# Two Helices on an Acidic, Greasy Surface: A Binder for a Roadblock/LAMTOR2 Domain Protein

The target is a Roadblock/LAMTOR2 domain-containing protein from *Haladaptatus*, and the site poses a mixed chemical problem. Leucines and valines offer a nonpolar surface, but aspartates and glutamates surround it. A binder needs greasy side chains for the first and positive charge for the second, each in the right place. Nothing here is measured in the laboratory: the structures and the rankings alike are computed predictions.

Target sequence: MNADELITELQDAVGDSLRTIAIGDADSETFSIAFMRDDIGALYSDSERQKIAHDLVLENLVEVRQEDLFEPLGDLQFTTRVFEHGINVIGWGGTRGAFIGLDPDETLIPTTIRACRTVFD

Starting binder sequence: GERERLIAYLAALQDLLAALQNKHAELIRRLADYRRTGEYGEDSPPFKHTKRKAAIVKEKARITKRWIARTQAQLRQ

Folding the sequences together gives this model.
């Protein structure tokens, strides 16, 4: 996936409600921050980012069980987690993933997924 | 403690590796069945998707083996 294209599509789709875009790879066990809204940038230390990346790498590896359990549904494309104060949407592709942080407005979820699909192909 | 956490984590990784290896074998068998029956040709979307999935699952198994080896090394100190 192209990080610059993803940033453009998501900014167009959800505007100022976009908090974060990070691109991760299970093989390298890292997330690279492609975009971070100014108010969010002070919330994460390097240590916290490494923990988040580690958990997301592990989640990418275990996704095989979800796809096996729900085989008729096809590949797992997105995981969405709705927190009291924010929403995380994770788009999956092979051993790579895109982590997308959003303000806590559930109406952003379908818009975010559609924007990601235009980039992921 | 820490040692008990690592032992449980290692067991979970080994179980995950088994699941990945089983899924890979299943996908390889599915490709062989497609060839045998002629249901999907090698250029068809279902065949190409299954082949790509098998490669991804194999890659995830390789990554999981690396994590297992790292965890085993931590347990040996």
């Amino acid at each position: 996936m192209n990080a610059d294209e993803l940033i453009t599509e998501l900014q167009d789709a959800v505007g100022d409600s976009l908090r974060t875009i990070a691109i991760g790879d299970a093989d390298s066990e890292t997330f690279s921050i492609a975009f971070m809204r100014d108010d969010i940038g002070a919330l994460y230390s390097d240590s916290e980012r490494q923990k988040i990346a580690h958990d997301l790498v592990l989640e990418n590896l275990v996704e095989v069980r979800q796809e096996d359990l729900f085989e008729p549904l096809g590949d797992l494309q997105f995981t969405t987690r709705v927190f009291e104060h924010g929403i995380n949407v994770i788009g999956w592709g092979g051993t790579r993933g895109a982590f997308i942080g959003l303000d806590p407005d559930e109406t952003l979820i379908p818009t975010t997924i559609r924007a990601c699909r235009t980039v992921f192909d | 403690g820490e040692r008990e956490r690592l032992i449980a984590y290692l067991a979970a990784l080994q179980d995950l590796l088994a699941a990945l290896q089983n899924k890979h074998a299943e996908l390889i068998r599915r490709l062989a069945d497609y060839r045998r029956t002629g249901e999907y040709g090698e250029d068809s979307p279902p065949f190409k998707h299954t082949k790509r999935k098998a490669a991804i699952v194999k890659e995830k198994a390789r990554i999981t083996k690396r994590w297992i080896a790292r965890t085993q090394a931590q347990l040996r100190q």

The nonpolar part of the target site includes V57, L58, L61 and V64. The acids are D27, E29, E63, E67, E71 and D75, with K51 and R65 as basic exceptions. The binder is a 77-residue minibinder that meets this surface with two helices. In the starting model, helix 1 places L16 against L61 and V62, and L20 against V64. Helix 2 supplies most of the positive charge: K53 pairs with E67 and D75, K60 with E63, R62 with D27, and R66 with D27 and E29.

## The D27 loop, the leucine patch and the E71 end

The first candidate carries E59K/W67L, both in helix 2, and is superior to the starting design by the score. It becomes the best design so far. Binder E59 lies against T95 with its negative charge close to target D27; K59 stays beside both residues with the opposite charge. W67 spreads over E29, H54, V57, L58 and L61, whereas L67 only grazes L58 and L61. Binder Y9 gains a hydrogen bond to H54 and contact with L58. Relief of the repulsion at D27 is a likely contributor, but the two substitutions are not separated.

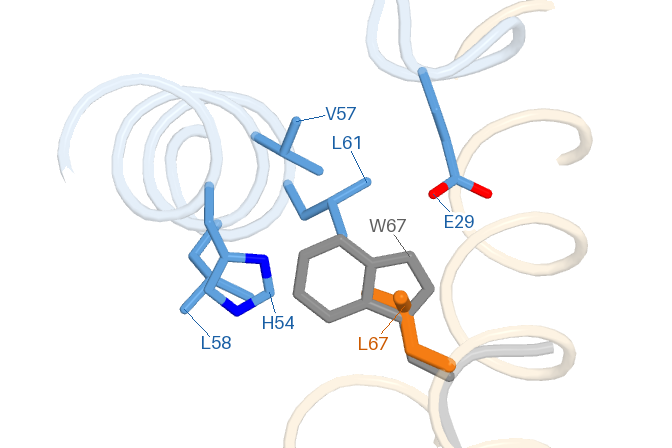
W67L with target residues E29, H54, V57, L58 and L61 in blue; the old side chain is gray and the new one orange. Only one of the repeated predictions is pictured each time, with dashes for its possible hydrogen bonds; some don't hold up in repeat predictions, and the text doesn't count them.

The next candidate adds A12G/E26Q in helix 1. It is superior by the score, and both substitutions are carried forward. Position 12 has no steady target contact with either residue. Binder E26 sits near two target acids, D68 and E71, while Q26 lightly touches E71 without a charge. Less repulsion is again a reasonable inference, though the share owed to A12G is unknown.

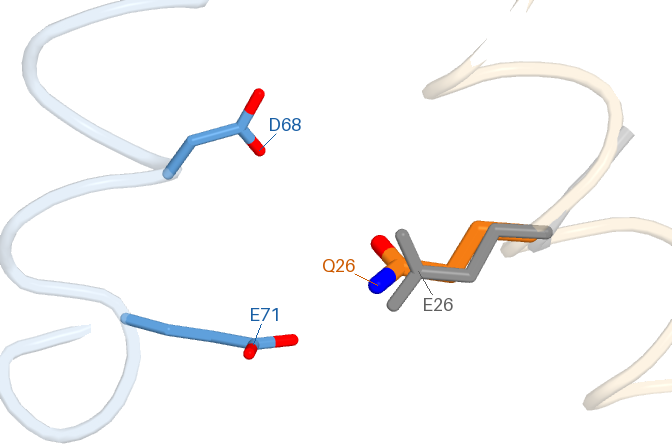
E26Q beside target residues D68 and E71.

K23R/R66K changes one basic residue in each helix for another, and this candidate is inferior by the score. The best design so far stays as it was. R23 keeps K23's contact with V64 and its salt bridge with D68, and adds one with E71. R66, however, pairs with D27 and E29 and hydrogen-bonds to the backbone of A26 and D27; K66 merely skims D27 and E29. The contacts therefore point toward position 66 as the likelier source of the loss, without proving it.

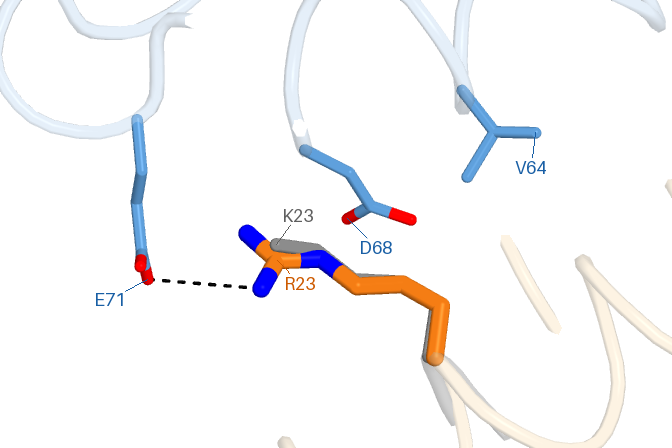
K23R beside target residues V64, D68 and E71.

## Helix 1 at V62 and V64, helix 2 at D27

L20Q/R62H, one substitution in each helix, scores about the same as the best design so far, which is retained. L20 rests against V64; Q20 instead hydrogen-bonds to the backbone of L61. R62 has a salt bridge with D27, and H62 has no steady target contact. The polar gain at 20 may offset what is lost elsewhere, but the contacts cannot settle the balance.

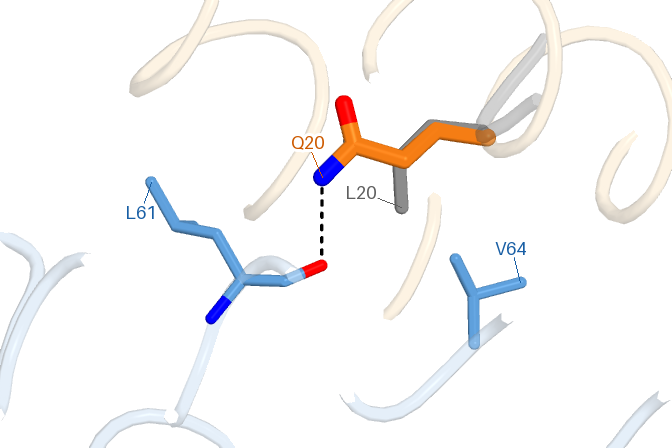
L20Q beside target residues L61 and V64.

With R62P/R66K, both in helix 2, the candidate is far inferior by the score and is not kept. P62 loses the salt bridge with D27, and K66 retains only a light touch on D27. Binder K59 also loses its salt bridge with D27, so three basic contacts around this loop weaken together. Proline commonly disturbs a helix, which may add to the cost, but the pair cannot be divided.

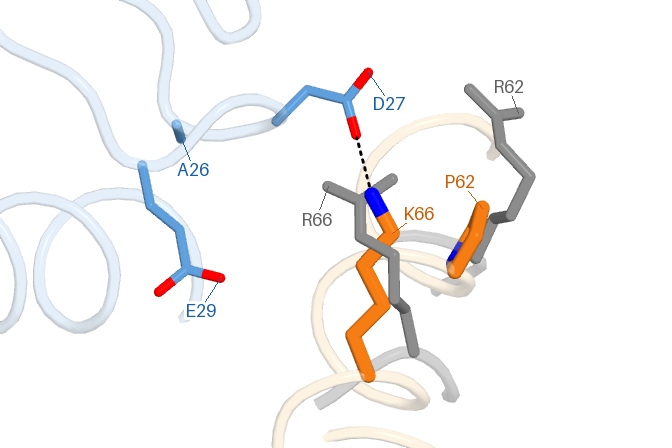
R66K and R62P beside target residues A26, D27 and E29.

L16D/R62E puts an acid into each helix. By the score it is far inferior, and the best design so far is unchanged. L16 covers L61 and V62. D16 keeps contact with V62 and gains a salt bridge with R65, while the backbone of binder D15 gains a hydrogen bond to R65. At 62, the salt bridge with D27 disappears and E62 finds no steady partner; K59 also leaves T95. The new pairing with R65 evidently does not make up for the whole change, perhaps because a charge now replaces a nonpolar side chain at 16.

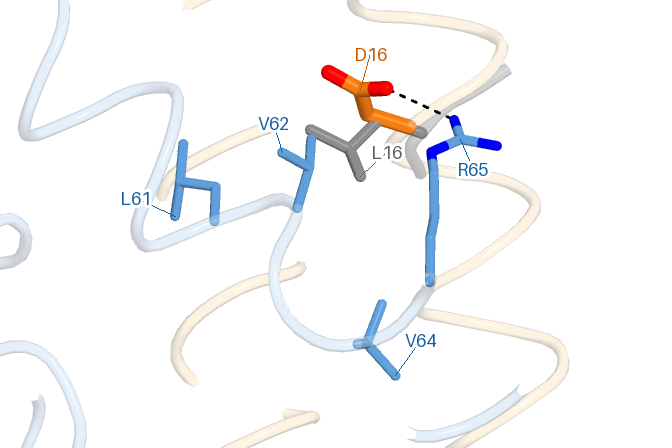
L16D beside target residues L61, V62, V64 and R65.

In the next candidate, L20W and R30T alter helix 1 and K53V alters helix 2. It is far inferior by the score and is set aside. W20 reaches more of the target than L20 does, touching L61, E63 and V64 and hydrogen-bonding to the backbone of L61. T30 loses the salt bridge of R30 with E71, and V53 loses those of K53 with E67 and D75. Around them, A19 moves onto V64 and K23 trades V64 for a salt bridge with E67, while K59 loses D27 and K60 loses the backbone of N60. Removing the positive charge at 53, which faces two acids, is a probable cost, but three substitutions share this result.

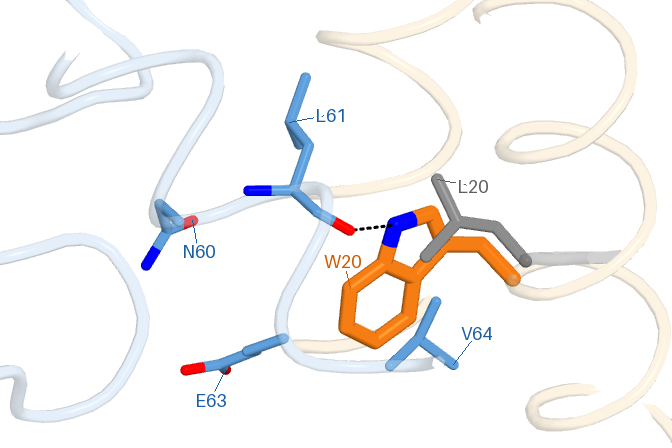
L20W beside target residues N60, L61, E63 and V64.

L16R/R62L, again one substitution per helix, is far inferior by the score, so the best design so far stands. Before the change, L16 rests on L61 and V62, and R62 pairs with D27. Afterward, the model does not place either new side chain reliably, so no replacement contacts can be read from it. A charged side chain again takes the place of leucine at 16, which may be unfavorable, but the uncertain model leaves the cause open.

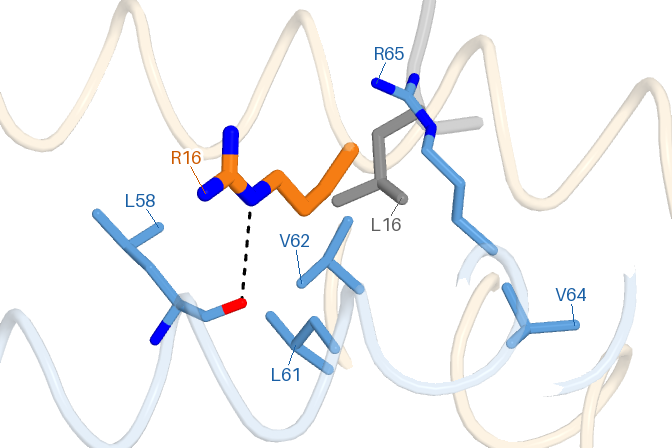
L16R beside target residues L58, L61, V62, V64 and R65.

L20W/R66K is also far inferior by the score, and neither substitution is retained. W20 makes the same broad contacts with L61, E63 and V64, plus the hydrogen bond to the backbone of L61. K66 holds on to D27 through a salt bridge and a backbone hydrogen bond, but loses E29 and the backbone of A26. A19 gains V64 and K53 gains contact with D75, yet K59 again loses its salt bridge with D27 and K60 its hydrogen bond to the backbone of N60. Those two losses accompany W20 in both candidates that contain it, so its bulk may disturb the neighboring contacts.

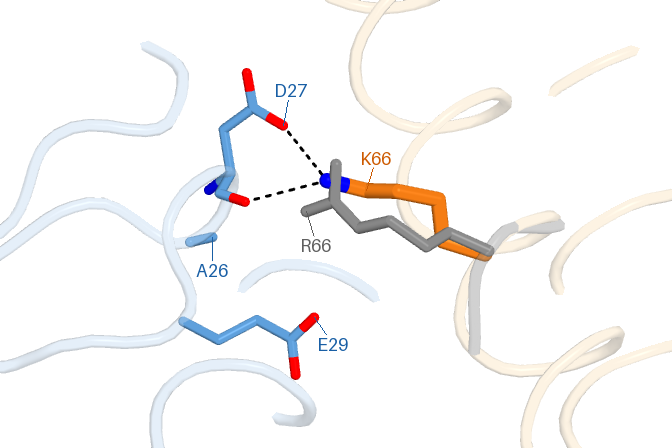
R66K beside target residues A26, D27 and E29.

## The N60 edge and the acids beyond V64

D15G in helix 1 joins K60L in helix 2, and the candidate is far inferior by the score. The best design so far is kept. D15 only lightly touches R65, and G15 does no more with L61. K60 hydrogen-bonds to the backbone of N60 and lies against L61 and T95; L60 just brushes A26 and N60. The binder's pose also shifts: R5 meets K51, Y9 exchanges its hydrogen bond to H54 for surface contact, and L13 reaches L58, while L16 leaves V62 and L20 leaves V64. Leucine cannot replace lysine's polar, charged end, a likely part of the loss.

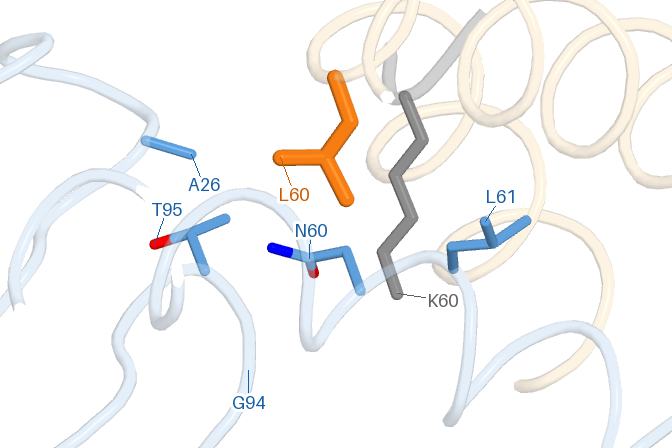
K60L beside target residues A26, N60, L61, G94 and T95.

K23M/R66K comes out inferior by the score, leaving the best design so far in place. M23 remains against V64 and touches D68, but cannot form K23's salt bridge. K66 has no steady target contact, so the pairings of R66 with D27 and E29 and its hydrogen bonds to the backbone of A26 and D27 all go. Loss of charge pairing at both positions is a reasonable explanation, with the shares unresolved.

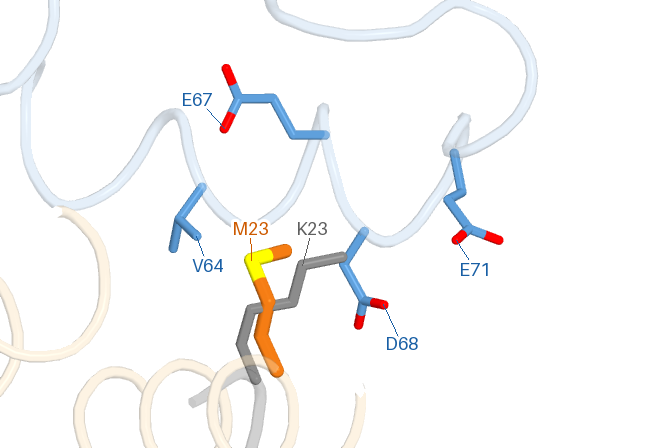
K23M beside target residues V64, E67, D68 and E71.

## Positions facing away from the target

G1S in the leading loop, E4A in helix 1 and A55P in helix 2 form the next candidate. It is superior by the score and becomes the best design so far. None of the three positions has a steady target contact before or after. Elsewhere, H49 gains a hydrogen bond to D75 and K53 comes to rest against it, while K59 and R62 both lose salt bridges with D27. These mixed changes do not explain the improvement, and no single substitution can claim it.

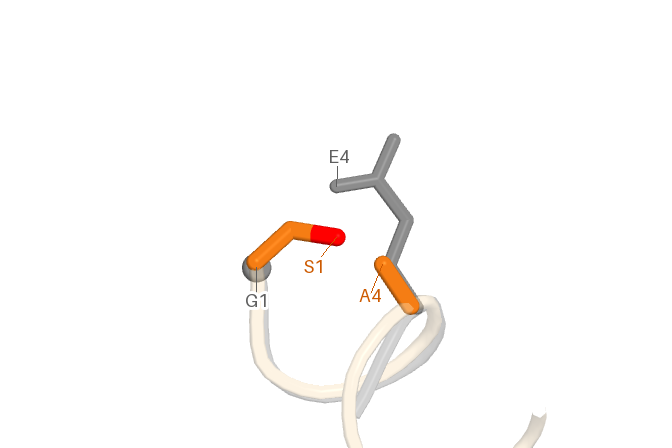
G1S and E4A, with no target residue close enough to be drawn.

## The A26, E29 and V57 surface

G12F/L67F places an aromatic ring in each helix and scores about level with the best design so far, which remains in place. F12 rests on V62, where G12 only grazes R65. F67 contacts E29, H54, V57 and L58 more fully than L67 does, and R62 regains its salt bridge with D27. Greater contact is not matched by a better score, and the contacts do not say why.

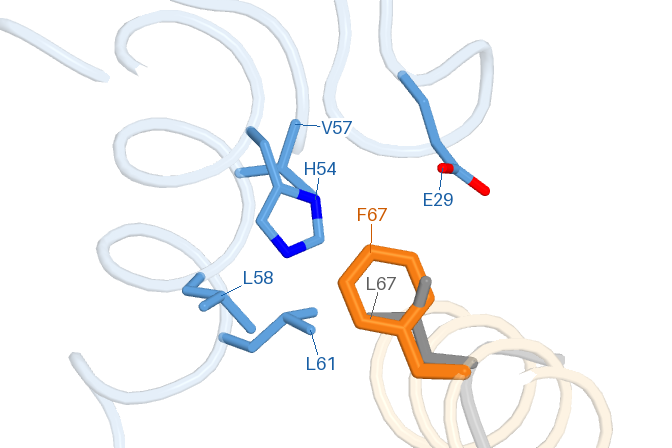
L67F beside target residues E29, H54, V57, L58 and L61.

R30Y in helix 1 and I63F in helix 2 give a candidate that is superior by the score, and both are carried forward. Y30 only grazes E71, losing the salt bridge of R30. I63 touches A26, D27 and L61; F63 settles against A26 and E29. The pose shifts, bringing R5 to K51, Y9 onto H54 and D15 into a salt bridge with R65. In exchange, Y9 loses its hydrogen bond to H54, L16 leaves V62 and L20 leaves V64. The larger aromatic side chain at 63 may favor this arrangement, though R30Y arrives with it.

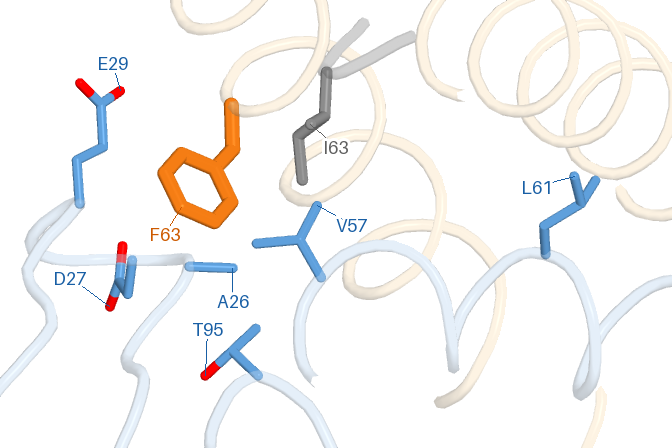
I63F beside target residues A26, D27, E29, V57, L61 and T95.

G12A/F63I is inferior by the score, and the best design so far keeps G12 and F63. A12 brushes R65, where G12 brushes L58 and L61. I63 returns to A26, D27 and L61, and the pose moves as well: L16 regains V62, and L20 and K23 regain V64, but R5 leaves K51, Y9 leaves H54 and D15 loses R65. This is consistent with F63 helping to hold the other pose, although G12A is also present.

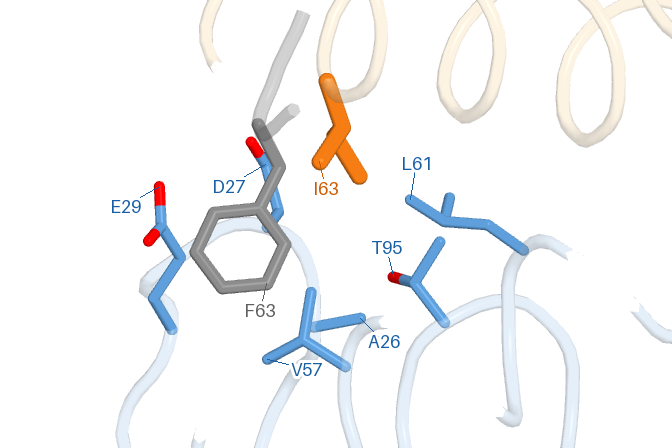
F63I beside target residues A26, D27, E29, V57, L61 and T95.

F63I/L67T, both in helix 2, is far inferior by the score and is not adopted. I63 again touches A26, D27 and L61. L67 rests on V57, while T67 only skims E29. The pose shifts once more: L16 returns to V62, L20 to V64 and Y9 to its hydrogen bond with H54, but R5 loses K51, Y9 loses L58 and D15 loses R65. Exchanging leucine for a smaller, more polar residue beside V57 probably adds to the cost of F63I.

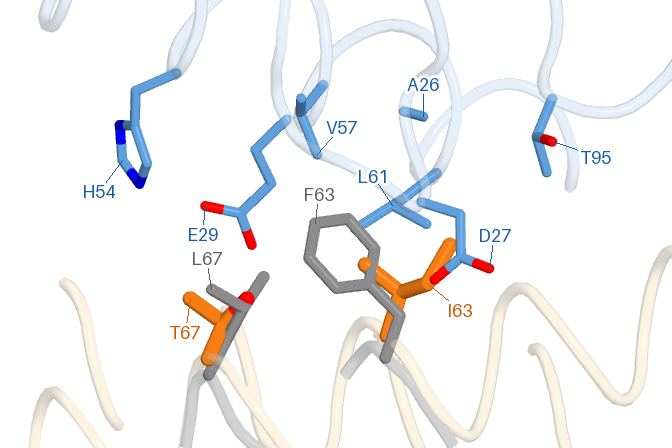
F63I and L67T, with the old binder laid onto the new pose, beside target residues A26, D27, E29, H54, V57, L61 and T95.

## The best design and what this target wants

The best design overall is the one that gains R30Y/I63F. It also carries G1S, E4A, A12G, E26Q, A55P, E59K and W67L, and it is far superior to the starting design by the score.

Final binder sequence: SERARLIAYLAGLQDLLAALQNKHAQLIRYLADYRRTGEYGEDSPPFKHTKRKAPIVKKKARFTKRLIARTQAQLRQ

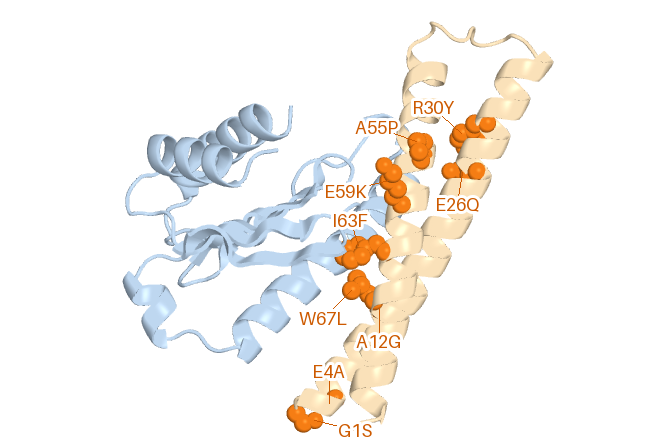
The whole final complex, with the target pale blue, the binder pale orange and the side chains that differ from the start shown as orange spheres.

The predictions favor a binder that sets positive charge against the target's acids. In the final model, K53 pairs with E67 and D75, K59 and R62 with D27, K60 with E63, and R66 with E29. Position 66 gives the most consistent lesson: every candidate with R66K is inferior or far inferior, always alongside another substitution, so arginine is the safer choice. K53 and K60 also look worth keeping, on thinner evidence. At 62, histidine is tolerated alongside L20Q, while proline, glutamate and leucine appear only in far inferior pairs.

The nonpolar surface wants fitted side chains, not simply larger ones. Leucine is favored at 16, where both charged replacements fare badly in combination. At 20, glutamine is tolerated and tryptophan is not, again in combinations. Phenylalanine is favored over isoleucine at 63, and leucine suits 67, where phenylalanine brings no gain and threonine accompanies a large loss.

What to avoid is negative charge facing D27, D68 or E71: E59K and E26Q both belong to superior candidates. Yet a salt bridge is not always essential, since R30Y gives one up within a superior pair. Finally, G1S/E4A/A55P shows that positions without target contact can matter to the prediction, even when the contacts do not reveal how.